User: The target is the resolvase N-terminal domain from Ruminococcus, and the binder is a nanobody, each numbered sequentially along its chain.
Target sequence: MAKQTTYNVGIYVRLSQEDERAGESLSIENQKKMLTEYVSKQEGWNLIEICEDDGYSGTSFDRPGIKQILDDAKSGKINLILCKDLSRFGRNYIEVGQYIDYIFPSFNIRFIALSDNVDTLDRNSSAMDLI
Starting nanobody: QVQLVEYGGGSVQAGGYLRLSCVASGSSFIVLNMGWYRQAPGKERELVASIFINGNANYADSVKGRFTISRDNAKNTVYLQMNSLKPEDTAVYYCAAYVYRSGNSDYWGQGTQVTVSS

Predicted starting complex, target first:
């Protein structure tokens, strides 16, 4: 049986106004630069789209960029979601855990948060241990 | 606000070669995919070759083994090396790019004529 060797990648980036004022989080531009550079070096990873939520809190999934990338993952337009860290994806750890442990696997979607060393293809890690 | 400009079209004899290039310019954009389409008189526009940011390329069956697409991400430039040209390769060649700027959208060049005489 052939392994999954090709991924259709969606990059997700987010920054809240609070993150920006605090100065400790990467800007939207730097998140995009870091993530696109990473994808460009991965054999078999085709960058399909970038979805962005600039000026949005991660406390709910009622954000246009996150809705778009989740819809595209569900429909099969993409099968890998890449973000800088878990807090970019969401700050509600119960909801984040549900996506990582149940929803993404059920749709055969790979999820990666680079800075947190989260990769759902690596089944030895749990999102709850990293939040 | 992203512009694509093609270079390198022209006329050659059958069996010859040409190299096309296309430069994407503008501010604050990321090119996700670039490629070449062609349209001969009386025919529909068809994909010739495309290439993702990671270098993964796709080719139309009619050009496999003769054409090679490559890209320089630092220059936002795509190249098409066309070898063993045939009269049926005669067409207007259009550069196309799928680009993220404030959303994901397609951009097209003005086209460059390629003529292959027998």
């Amino acid at each position: 049986m052939a392994k999954q060797t090709t991924y259709n990648v969606g990059i997700y980036v987010r920054l809240s106004q609070e993150d920006e004022r605090a100065g400790e989080s990467l800007s939207i531009e730097n998140q995009k630069k870091m993530l696109t550079e990473y994808v460009s070096k991965q054999e078999g990873w085709n960058l399909i789209e970038i979805c962005e939520d600039d000026g949005y809190s991660g406390t709910s999934f009622d954000r246009p960029g996150i809705k778009q990338i989740l819809d595209d993952a569900k429909s099969g337009k993409i099968n890998l979601i890449l973000c800088k860290d878990l807090s970019r994806f969401g700050r509600n750890y119960i909801e984040v855990g549900q996506y990582i442990d149940y929803i993404f696997p059920s749709f055969n979607i790979r999820f990666i948060a680079l800075s947190d060393n989260v990769d759902t293809l690596d089944r030895n890690s749990s999102a709850m241990d990293l939040i | 606000q992203v512009q694509l400009v093609e270079y390198g079209g022209g006329s050659v004899q059958a069996g010859g070669y040409l190299r096309l290039s296309c430069v994407a310019s503008g501010s604050s954009f990321i090119v996700l995919n670039m490629g070449w389409y062609r349209q001969a008189p009386g025919k529909e526009r068809e994909l010739v070759a495309s290439i993702f940011i990671n270098g993964n390329a796709n080719y139309a069956d009619s050009v496999k083994g003769r054409f090679t697409i490559s890209r320089d991400n630092a220059k936002n430039t795509v190249y098409l090396q066309m070898n063993s040209l045939k009269p049926e390769d005669t067409a207007v060649y259009y550069c196309a790019a799928y680009v993220y700027r404030s959303g994901n959208s397609d951009y097209w060049g003005q086209g460059t004529q390629v003529t292959v005489s027998s």
Each effect we discuss is read from an interface score that a structure prediction model gives, so structures and outcomes alike are computed, not measured. Round one is p.Leu32Pro/p.Asn54Tyr/p.Tyr98Lys. In CDR1, Leu32 packs against the target's Leu47, Glu49 and Ile50. In CDR2, Asn54 sits on the target's Ser40 and hydrogen-bonds to the backbone of Gln42 and Trp45. Tyr98, in CDR3, only grazes Ile48 and Lys77. What happens?

Advisor: The predicted effect is negative, so the starting design remains the incumbent. The model settles on no placement for the new side chains, so no new contacts can be read. One likely problem is Tyr54, which is far bulkier than the compact amide it replaces.

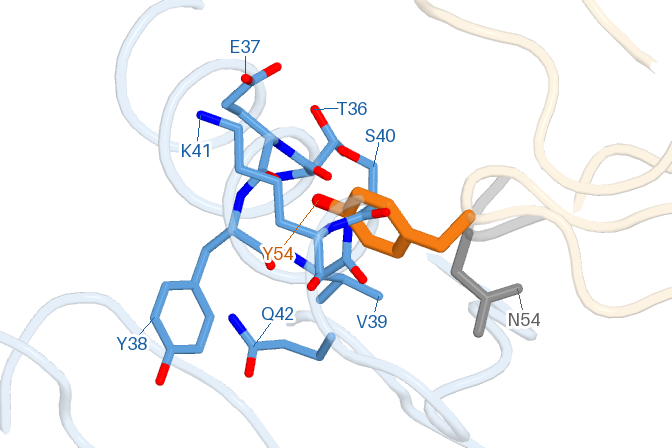
The binder's p.Asn54Tyr laid onto the earlier pose, with the old side chain gray, the new one orange and target residues Thr36 to Gln42 blue. Here and below, any dashes link polar atoms that lie close in one sampled model; only those that persist from model to model count as bonds in the text.

User: The next round is p.Leu32Ala/p.Phe52Val/p.Tyr98Val. Leu32 and Tyr98 have the contacts you just heard, and Phe52, in CDR2, lies on the target's Asn46 and Ile48. Do smaller side chains work?

Advisor: By the score, this trio is inferior to the incumbent, which stays. Again the new residues have no dependable position. Ala32 and Val52 offer less surface than leucine and phenylalanine, which probably costs packing against the target's strands.

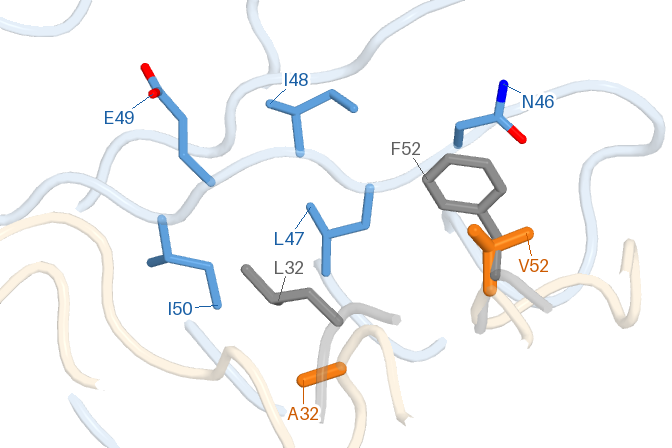
The binder's p.Leu32Ala and p.Phe52Val near target residues Asn46 to Ile50.

User: Now p.Asn33Glu/p.Ile53Ser/p.Tyr100Leu. Asn33, in CDR1, has no steady target contact. Ile53, in CDR2, packs on the target's Ser40 and Leu47. Tyr100, in CDR3, rests on Lys32 and Ile50 and hydrogen-bonds to Glu52.

Advisor: These edits are expected to hurt binding, and the incumbent is unchanged. The model cannot place them with confidence. Leu100 has no polar side-chain group with which to replace the tyrosine's hydrogen bond to Glu52, a plausible part of the loss, though the three edits cannot be separated.

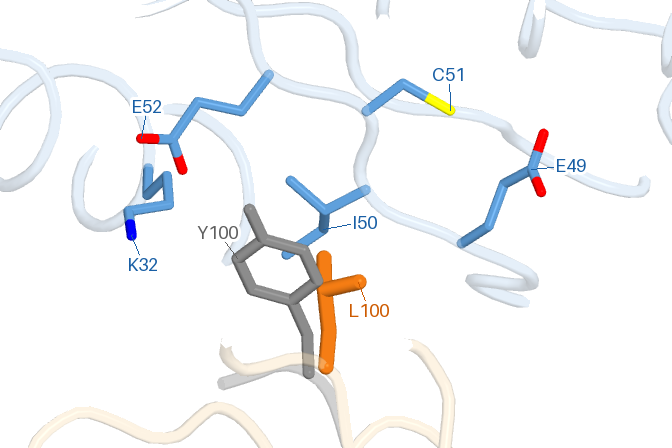
The binder's p.Tyr100Leu laid onto the earlier pose, near target residues Lys32, Glu49, Ile50 and Glu52.

User: Next is p.Leu32Ile/p.Phe52Tyr. Both positions are hydrophobic: Leu32 against the target's Leu47, Glu49 and Ile50, Phe52 against its Asn46 and Ile48.

Advisor: This pair is predicted to strengthen binding by a large margin, and with both edits it becomes the incumbent. Ile32 now packs on the target's Leu47, Ile48 and Glu49, while Tyr52 keeps Asn46 and Ile48. Nearby, the binder's Asn54 gains a hydrogen bond to Asn46. Tyrosine keeps the aromatic ring and adds a hydroxyl, which may suit this partly polar patch, but the round doesn't show which edit matters more.

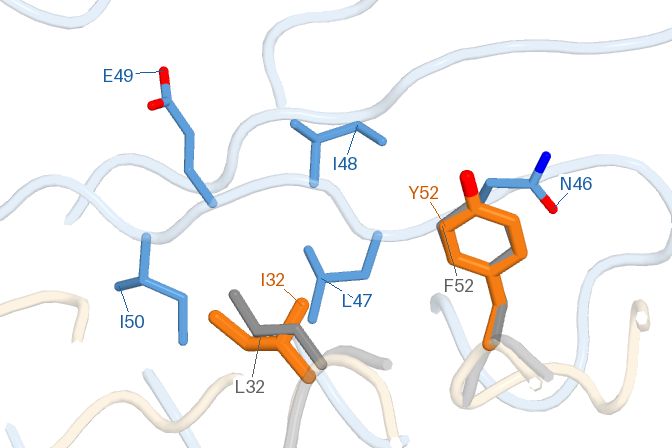
The binder's p.Leu32Ile and p.Phe52Tyr near target residues Asn46 to Ile50.

User: On that incumbent, take p.Ser28Ala/p.Ile30Val/p.Asn104Tyr. Ser28, in CDR1, has no steady contact. Ile30, also in CDR1, packs on the target's Lys32, Thr36 and Ile50. Asn104, in CDR3, packs on Glu49 and hydrogen-bonds to the backbone of Ile50.

Advisor: Predicted binding weakens sharply, and the incumbent holds. None of the three replacements gets a trustworthy pose. Tyr104 is much larger than asparagine and lacks its amide, so the bond to the Ile50 backbone is probably hard to reproduce.

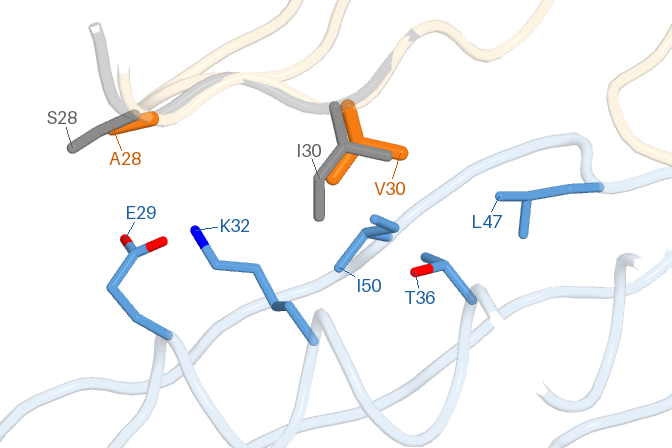
The binder's p.Ser28Ala and p.Ile30Val near target residues Glu29, Lys32, Thr36, Leu47 and Ile50.

User: What about p.Tyr98Arg/p.Asn104Asp/p.Ser105Thr? Tyr98 now just brushes the target's Ile48, Asn104 has the role you described, and its CDR3 neighbor Ser105 touches nothing steadily.

Advisor: The effect is expected to be negative, so nothing is carried forward. This time the model does show contacts. Asp104 merely skims Ile48, Glu49 and Ile50, and the hydrogen bond is gone. Arg98 sits near Lys77, also positive, Thr105 stays idle, and the binder's Ile32 loses Glu49. An acid at 104 facing the target's acidic Glu49 is a likely source of repulsion.

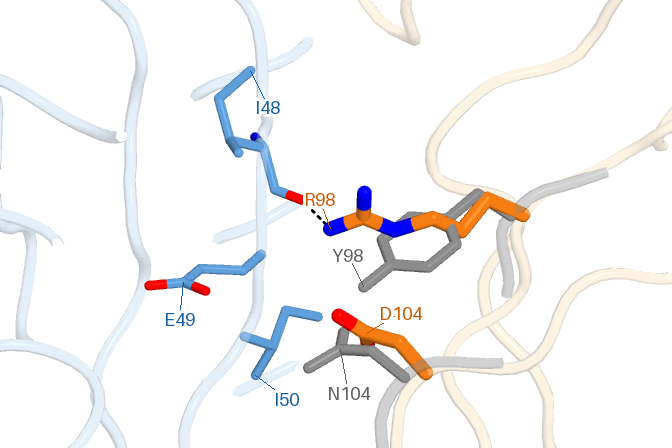
The binder's p.Tyr98Arg and p.Asn104Asp near target residues Ile48, Glu49 and Ile50.

User: The same aspartate returns in p.Ile30Lys/p.Asn104Asp. Ile30 still packs on the target's Lys32, Thr36 and Ile50, and Asn104 still holds the Ile50 backbone.

Advisor: It scores far below the incumbent, which stays put. Neither new side chain is placed confidently. Both edits bring a charge toward a matching one, Lys30 toward the target's Lys32 and Asp104 toward Glu49, so repulsion is a reasonable guess.

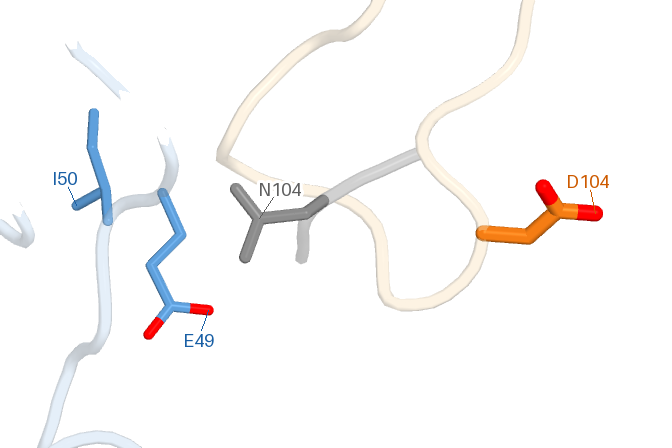
The binder's p.Asn104Asp laid onto the earlier pose, near target residues Glu49 and Ile50.

User: Now p.Asn56Pro/p.Tyr100Phe. Asn56, in CDR2, hydrogen-bonds to the target's Asn46. Tyr100 packs on Lys32, Ile50 and Glu52, and also hydrogen-bonds to Glu52.

Advisor: This round is predicted to reduce affinity greatly, leaving the incumbent in place. The model commits to no pose for Pro56 or Phe100. Each edit removes a side-chain group capable of hydrogen bonding, so both polar links are probably lost, but their separate costs are unknown.

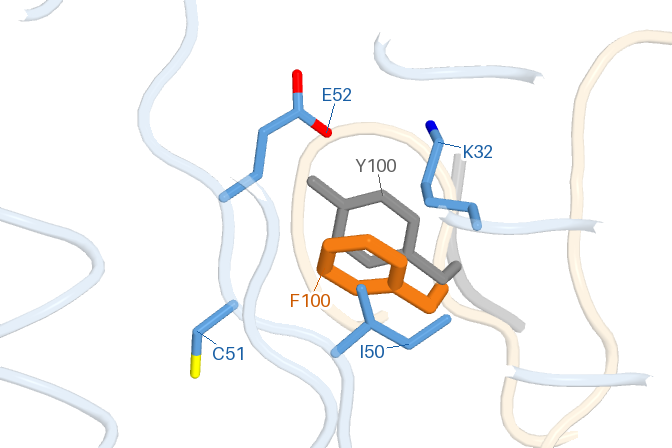
The binder's p.Tyr100Phe laid onto the earlier pose, near target residues Lys32, Ile50 and Glu52.

User: Three CDR2 neighbors change together in p.Tyr52Arg/p.Ile53Phe/p.Asn54Gln. Tyr52 covers the target's Asn46 and Ile48, and Ile53 covers Ser40 and Leu47. Asn54 packs on Ser40 and hydrogen-bonds to Asn46 and to the backbone of Gln42 and Trp45.

Advisor: The incumbent survives, as the triple edit is much inferior by the score. No reliable new contacts emerge. Gln54 keeps the amide but is longer than asparagine, which may misplace it; the other two edits could contribute just as well.

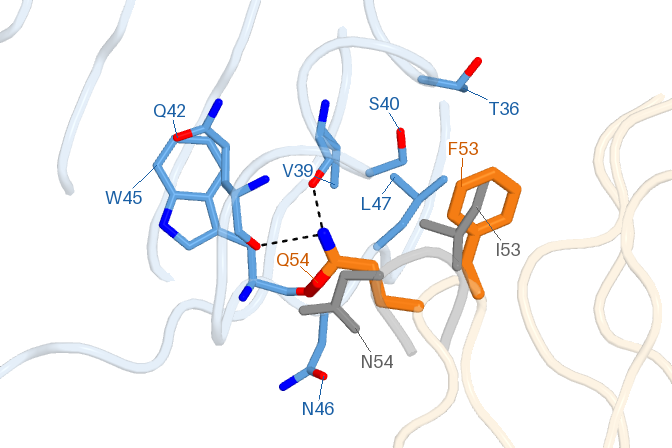
The binder's p.Ile53Phe and p.Asn54Gln near target residues Thr36, Ser40, Gln42, Trp45 and Leu47.

User: Next comes p.Ile32Leu/p.Asn54Glu/p.Tyr98Leu, which restores the original leucine at 32. Ile32 packs on the target's Leu47, Ile48 and Glu49, Asn54 has its hydrogen bonds, and Tyr98 grazes Ile48.

Advisor: A large loss of affinity is expected, and the incumbent keeps Ile32. The replacements have no settled positions. Glu54 puts a negative charge where a neutral amide served, a likely handicap, though the leucines at 32 and 98 may share the blame.

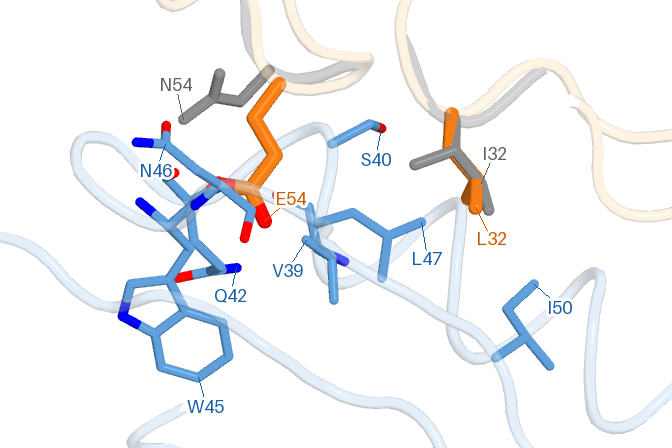
The binder's p.Ile32Leu and p.Asn54Glu laid onto the earlier pose, near target residues Ser40, Gln42, Trp45, Asn46 and Leu47.

User: Consider p.Ile30Phe/p.Ile53Leu/p.Tyr100Asn. Ile30 packs on the target's Lys32, Thr36 and Ile50, and Ile53 on Ser40 and Leu47. Tyr100 has its packing plus the hydrogen bond to Glu52.

Advisor: This combination is expected to enhance affinity, and all three edits enter the incumbent. Phe30 now lies along the target's helix, on Glu29, Lys32 and Lys33. Leu53 keeps Ser40 and Leu47 and adds Thr36. Asn100 gives up Glu52 but packs on Ile50 and hydrogen-bonds to Lys32 and the Ile50 backbone. The binder's Ile32 also reaches Ile50, and the backbone of its Arg101 bonds to Lys32. Asparagine is smaller than tyrosine yet still polar, which may suit this spot, but credit belongs to the set.

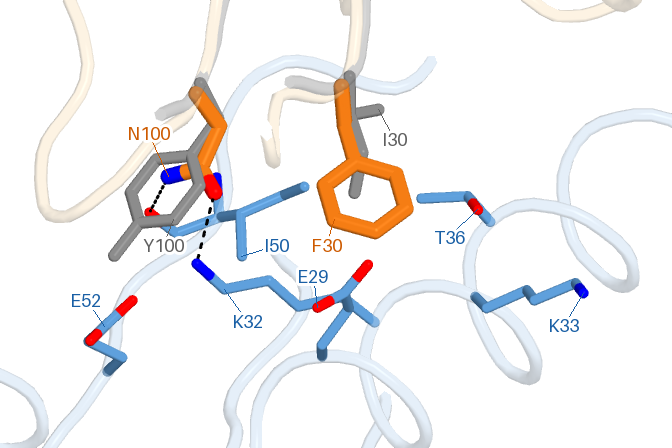
The binder's p.Ile30Phe and p.Tyr100Asn near target residues Glu29, Lys32, Lys33, Ile50 and Glu52.

User: Building on that, p.Phe30Leu/p.Asn54Leu/p.Asn100Val makes three contact residues aliphatic. Phe30 packs on the target's Glu29, Lys32 and Lys33, and both asparagines hydrogen-bond to the target.

Advisor: The predicted effect is strongly negative, and the incumbent stands. Nothing new is placed with confidence. Leu54 and Val100 cannot make side-chain hydrogen bonds, so the target's polar partners are probably left unsatisfied.

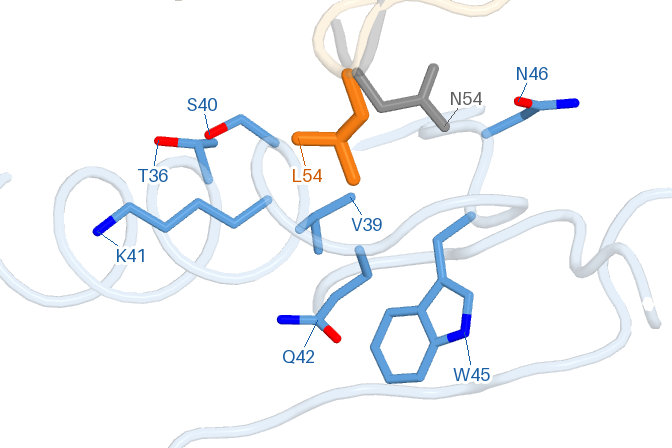
The binder's p.Asn54Leu laid onto the earlier pose, near target residues Ser40, Gln42, Trp45 and Asn46.

User: Leucine appears at 30 again in p.Phe30Leu/p.Asn104Thr. Phe30 keeps its helix contacts, and Asn104 currently hydrogen-bonds to the backbone of the target's Ile50.

Advisor: By the score this is far inferior, so Phe30 and Asn104 remain. The model finds no firm pose for either replacement. Leu30 lacks the flat aromatic face of phenylalanine, and that may weaken its hold on the helix, but the threonine could equally be at fault.

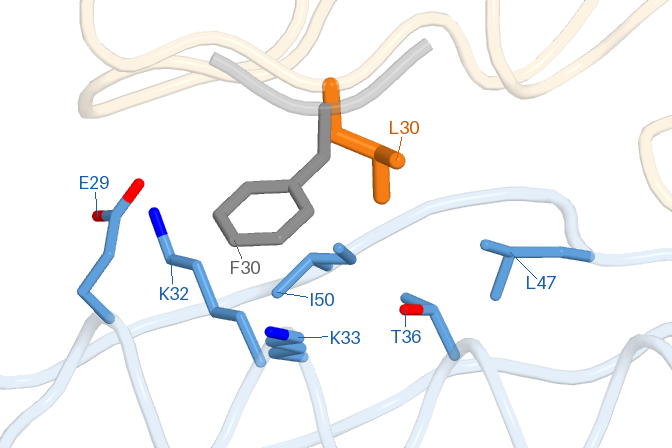
The binder's p.Phe30Leu near target residues Glu29, Lys32, Lys33 and Thr36.

User: Then p.Asn33Ser/p.Tyr98Arg/p.Arg101Thr. Asn33 has no steady contact, Tyr98 brushes the target's Ile48, and Arg101, in CDR3, uses its backbone to hydrogen-bond to Lys32.

Advisor: The edits are predicted to strengthen binding, and they join the incumbent together. Thr101 keeps the backbone bond, Ser33 still touches nothing steadily, and Arg98 sits near the like-charged Lys77. Asn104 packs on Glu49 again, but Ile32 loses Ile50 and Asn54 loses its bond to Asn46. These mixed contacts don't explain the gain.

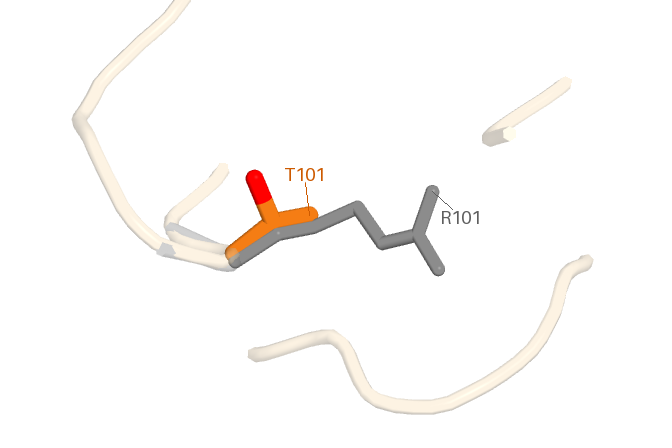
The binder's p.Arg101Thr, with no target residue close enough to be drawn.

User: Two CDR3 asparagines change in p.Asn100Lys/p.Asn104Tyr. Asn100 hydrogen-bonds to the target's Lys32 and the Ile50 backbone and packs on Ile50. Asn104 packs on Glu49 and also bonds to the Ile50 backbone.

Advisor: It is expected to hurt badly, and the incumbent is untouched. Neither residue has a dependable pose. Lys100 would bring a positive charge toward Lys32, which probably repels it, while Tyr104 again replaces a compact amide with a bulky ring.

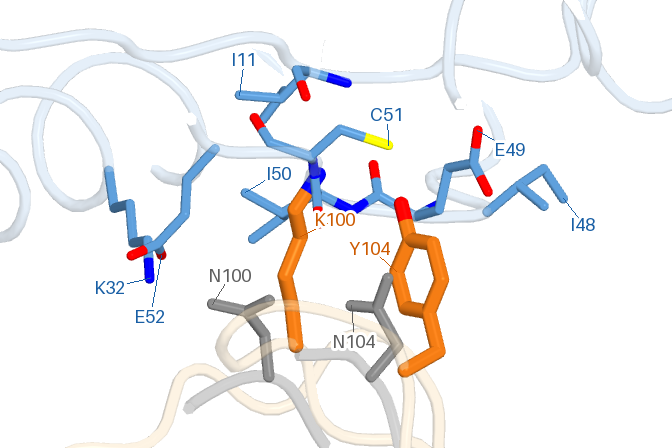
The binder's p.Asn100Lys and p.Asn104Tyr laid onto the earlier pose, near target residues Lys32, Glu49, Ile50 and Glu52.

User: Now two hydrophobic swaps, p.Phe30Met/p.Leu53Trp. Phe30 lies on the target's Glu29, Lys32 and Lys33, and Leu53 on Thr36, Ser40 and Leu47.

Advisor: Predicted affinity falls steeply, and the incumbent stays. Yet the contacts look respectable: Met30 trades Glu29 for Thr36 while keeping both lysines, and Trp53 keeps all three neighbors and adds a hydrogen bond to the Thr36 backbone. The contacts therefore don't account for the drop.

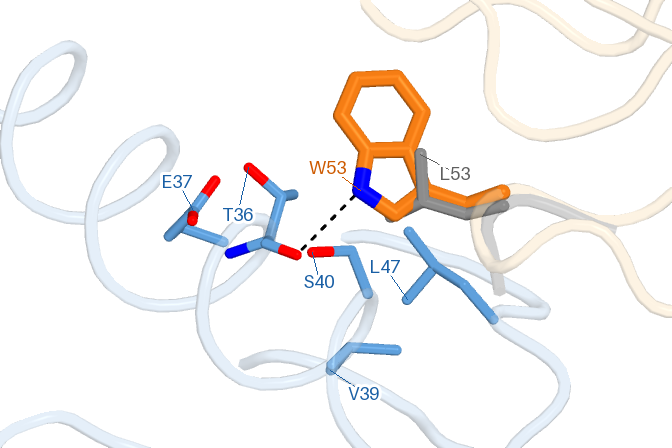
The binder's p.Leu53Trp near target residues Thr36, Glu37, Val39, Ser40 and Leu47.

User: And p.Tyr52Leu/p.Arg98Ile/p.Ser102Phe? Tyr52 packs on the target's Asn46, Arg98 is near Lys77, and Ser102, in CDR3, just grazes Glu52.

Advisor: The score puts this round far behind the incumbent, so none of it is kept. No confident new placement appears. All three edits replace polar side chains with greasy ones beside polar or charged target residues, a likely mismatch.

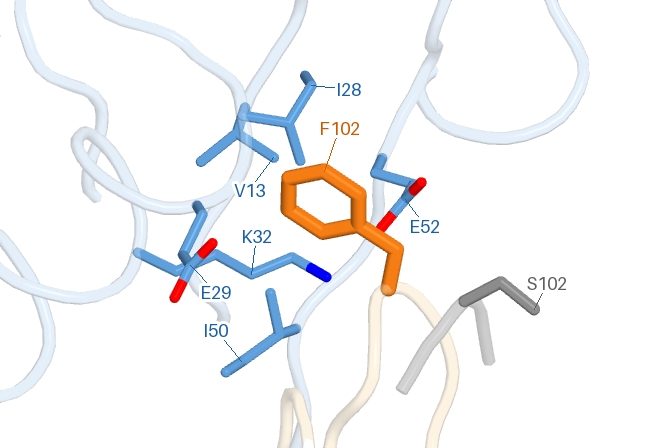
The binder's p.Ser102Phe laid onto the earlier pose, near target residues Ile28, Glu29, Lys32 and Glu52.

User: Which design is the overall best, and what does this target want from a binder?

Advisor: The best is the incumbent from the p.Asn33Ser/p.Tyr98Arg/p.Arg101Thr round, predicted to be far superior to the start.
Best design: QVQLVEYGGGSVQAGGYLRLSCVASGSSFFVISMGWYRQAPGKERELVASIYLNGNANYADSVKGRFTISRDNAKNTVYLQMNSLKPEDTAVYYCAARVNTSGNSDYWGQGTQVTVSS

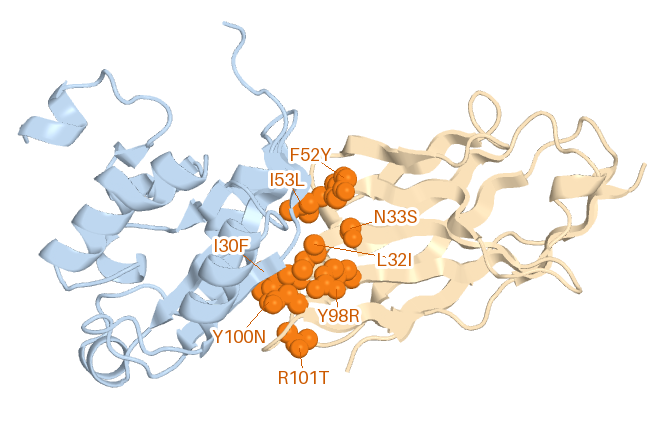
The whole predicted complex, target pale blue and binder pale orange, with side chains that differ from the start as orange spheres.

The predictions favor a hydrophobic CDR1 and CDR2 surface framed by compact polar groups. At 30, phenylalanine along the target's helix is favored; valine, leucine, methionine and lysine all appear in losing sets. At 32, isoleucine suits the strand residues Leu47 to Glu49, while alanine and proline fare poorly. Position 52 favors tyrosine beside Asn46, and 53 favors leucine over serine or larger aromatics.

Asparagine is the steadiest lesson. At 54, tyrosine, glutamine, glutamate and leucine all sit in losing rounds, and at 104 so do aspartate, tyrosine and threonine. Asn56 should probably stay too, though only proline is tried there. At 100, asparagine is in the best design, whereas leucine, phenylalanine, valine and lysine are not favored.

Avoid acids near Glu49 and, at 30 or 100, lysine near Lys32. Arginine at 98 is less clear, appearing in both a losing and a winning set despite nearby Lys77. Since every round combines edits, these remain preferences of the predictions, not proven effects of single residues.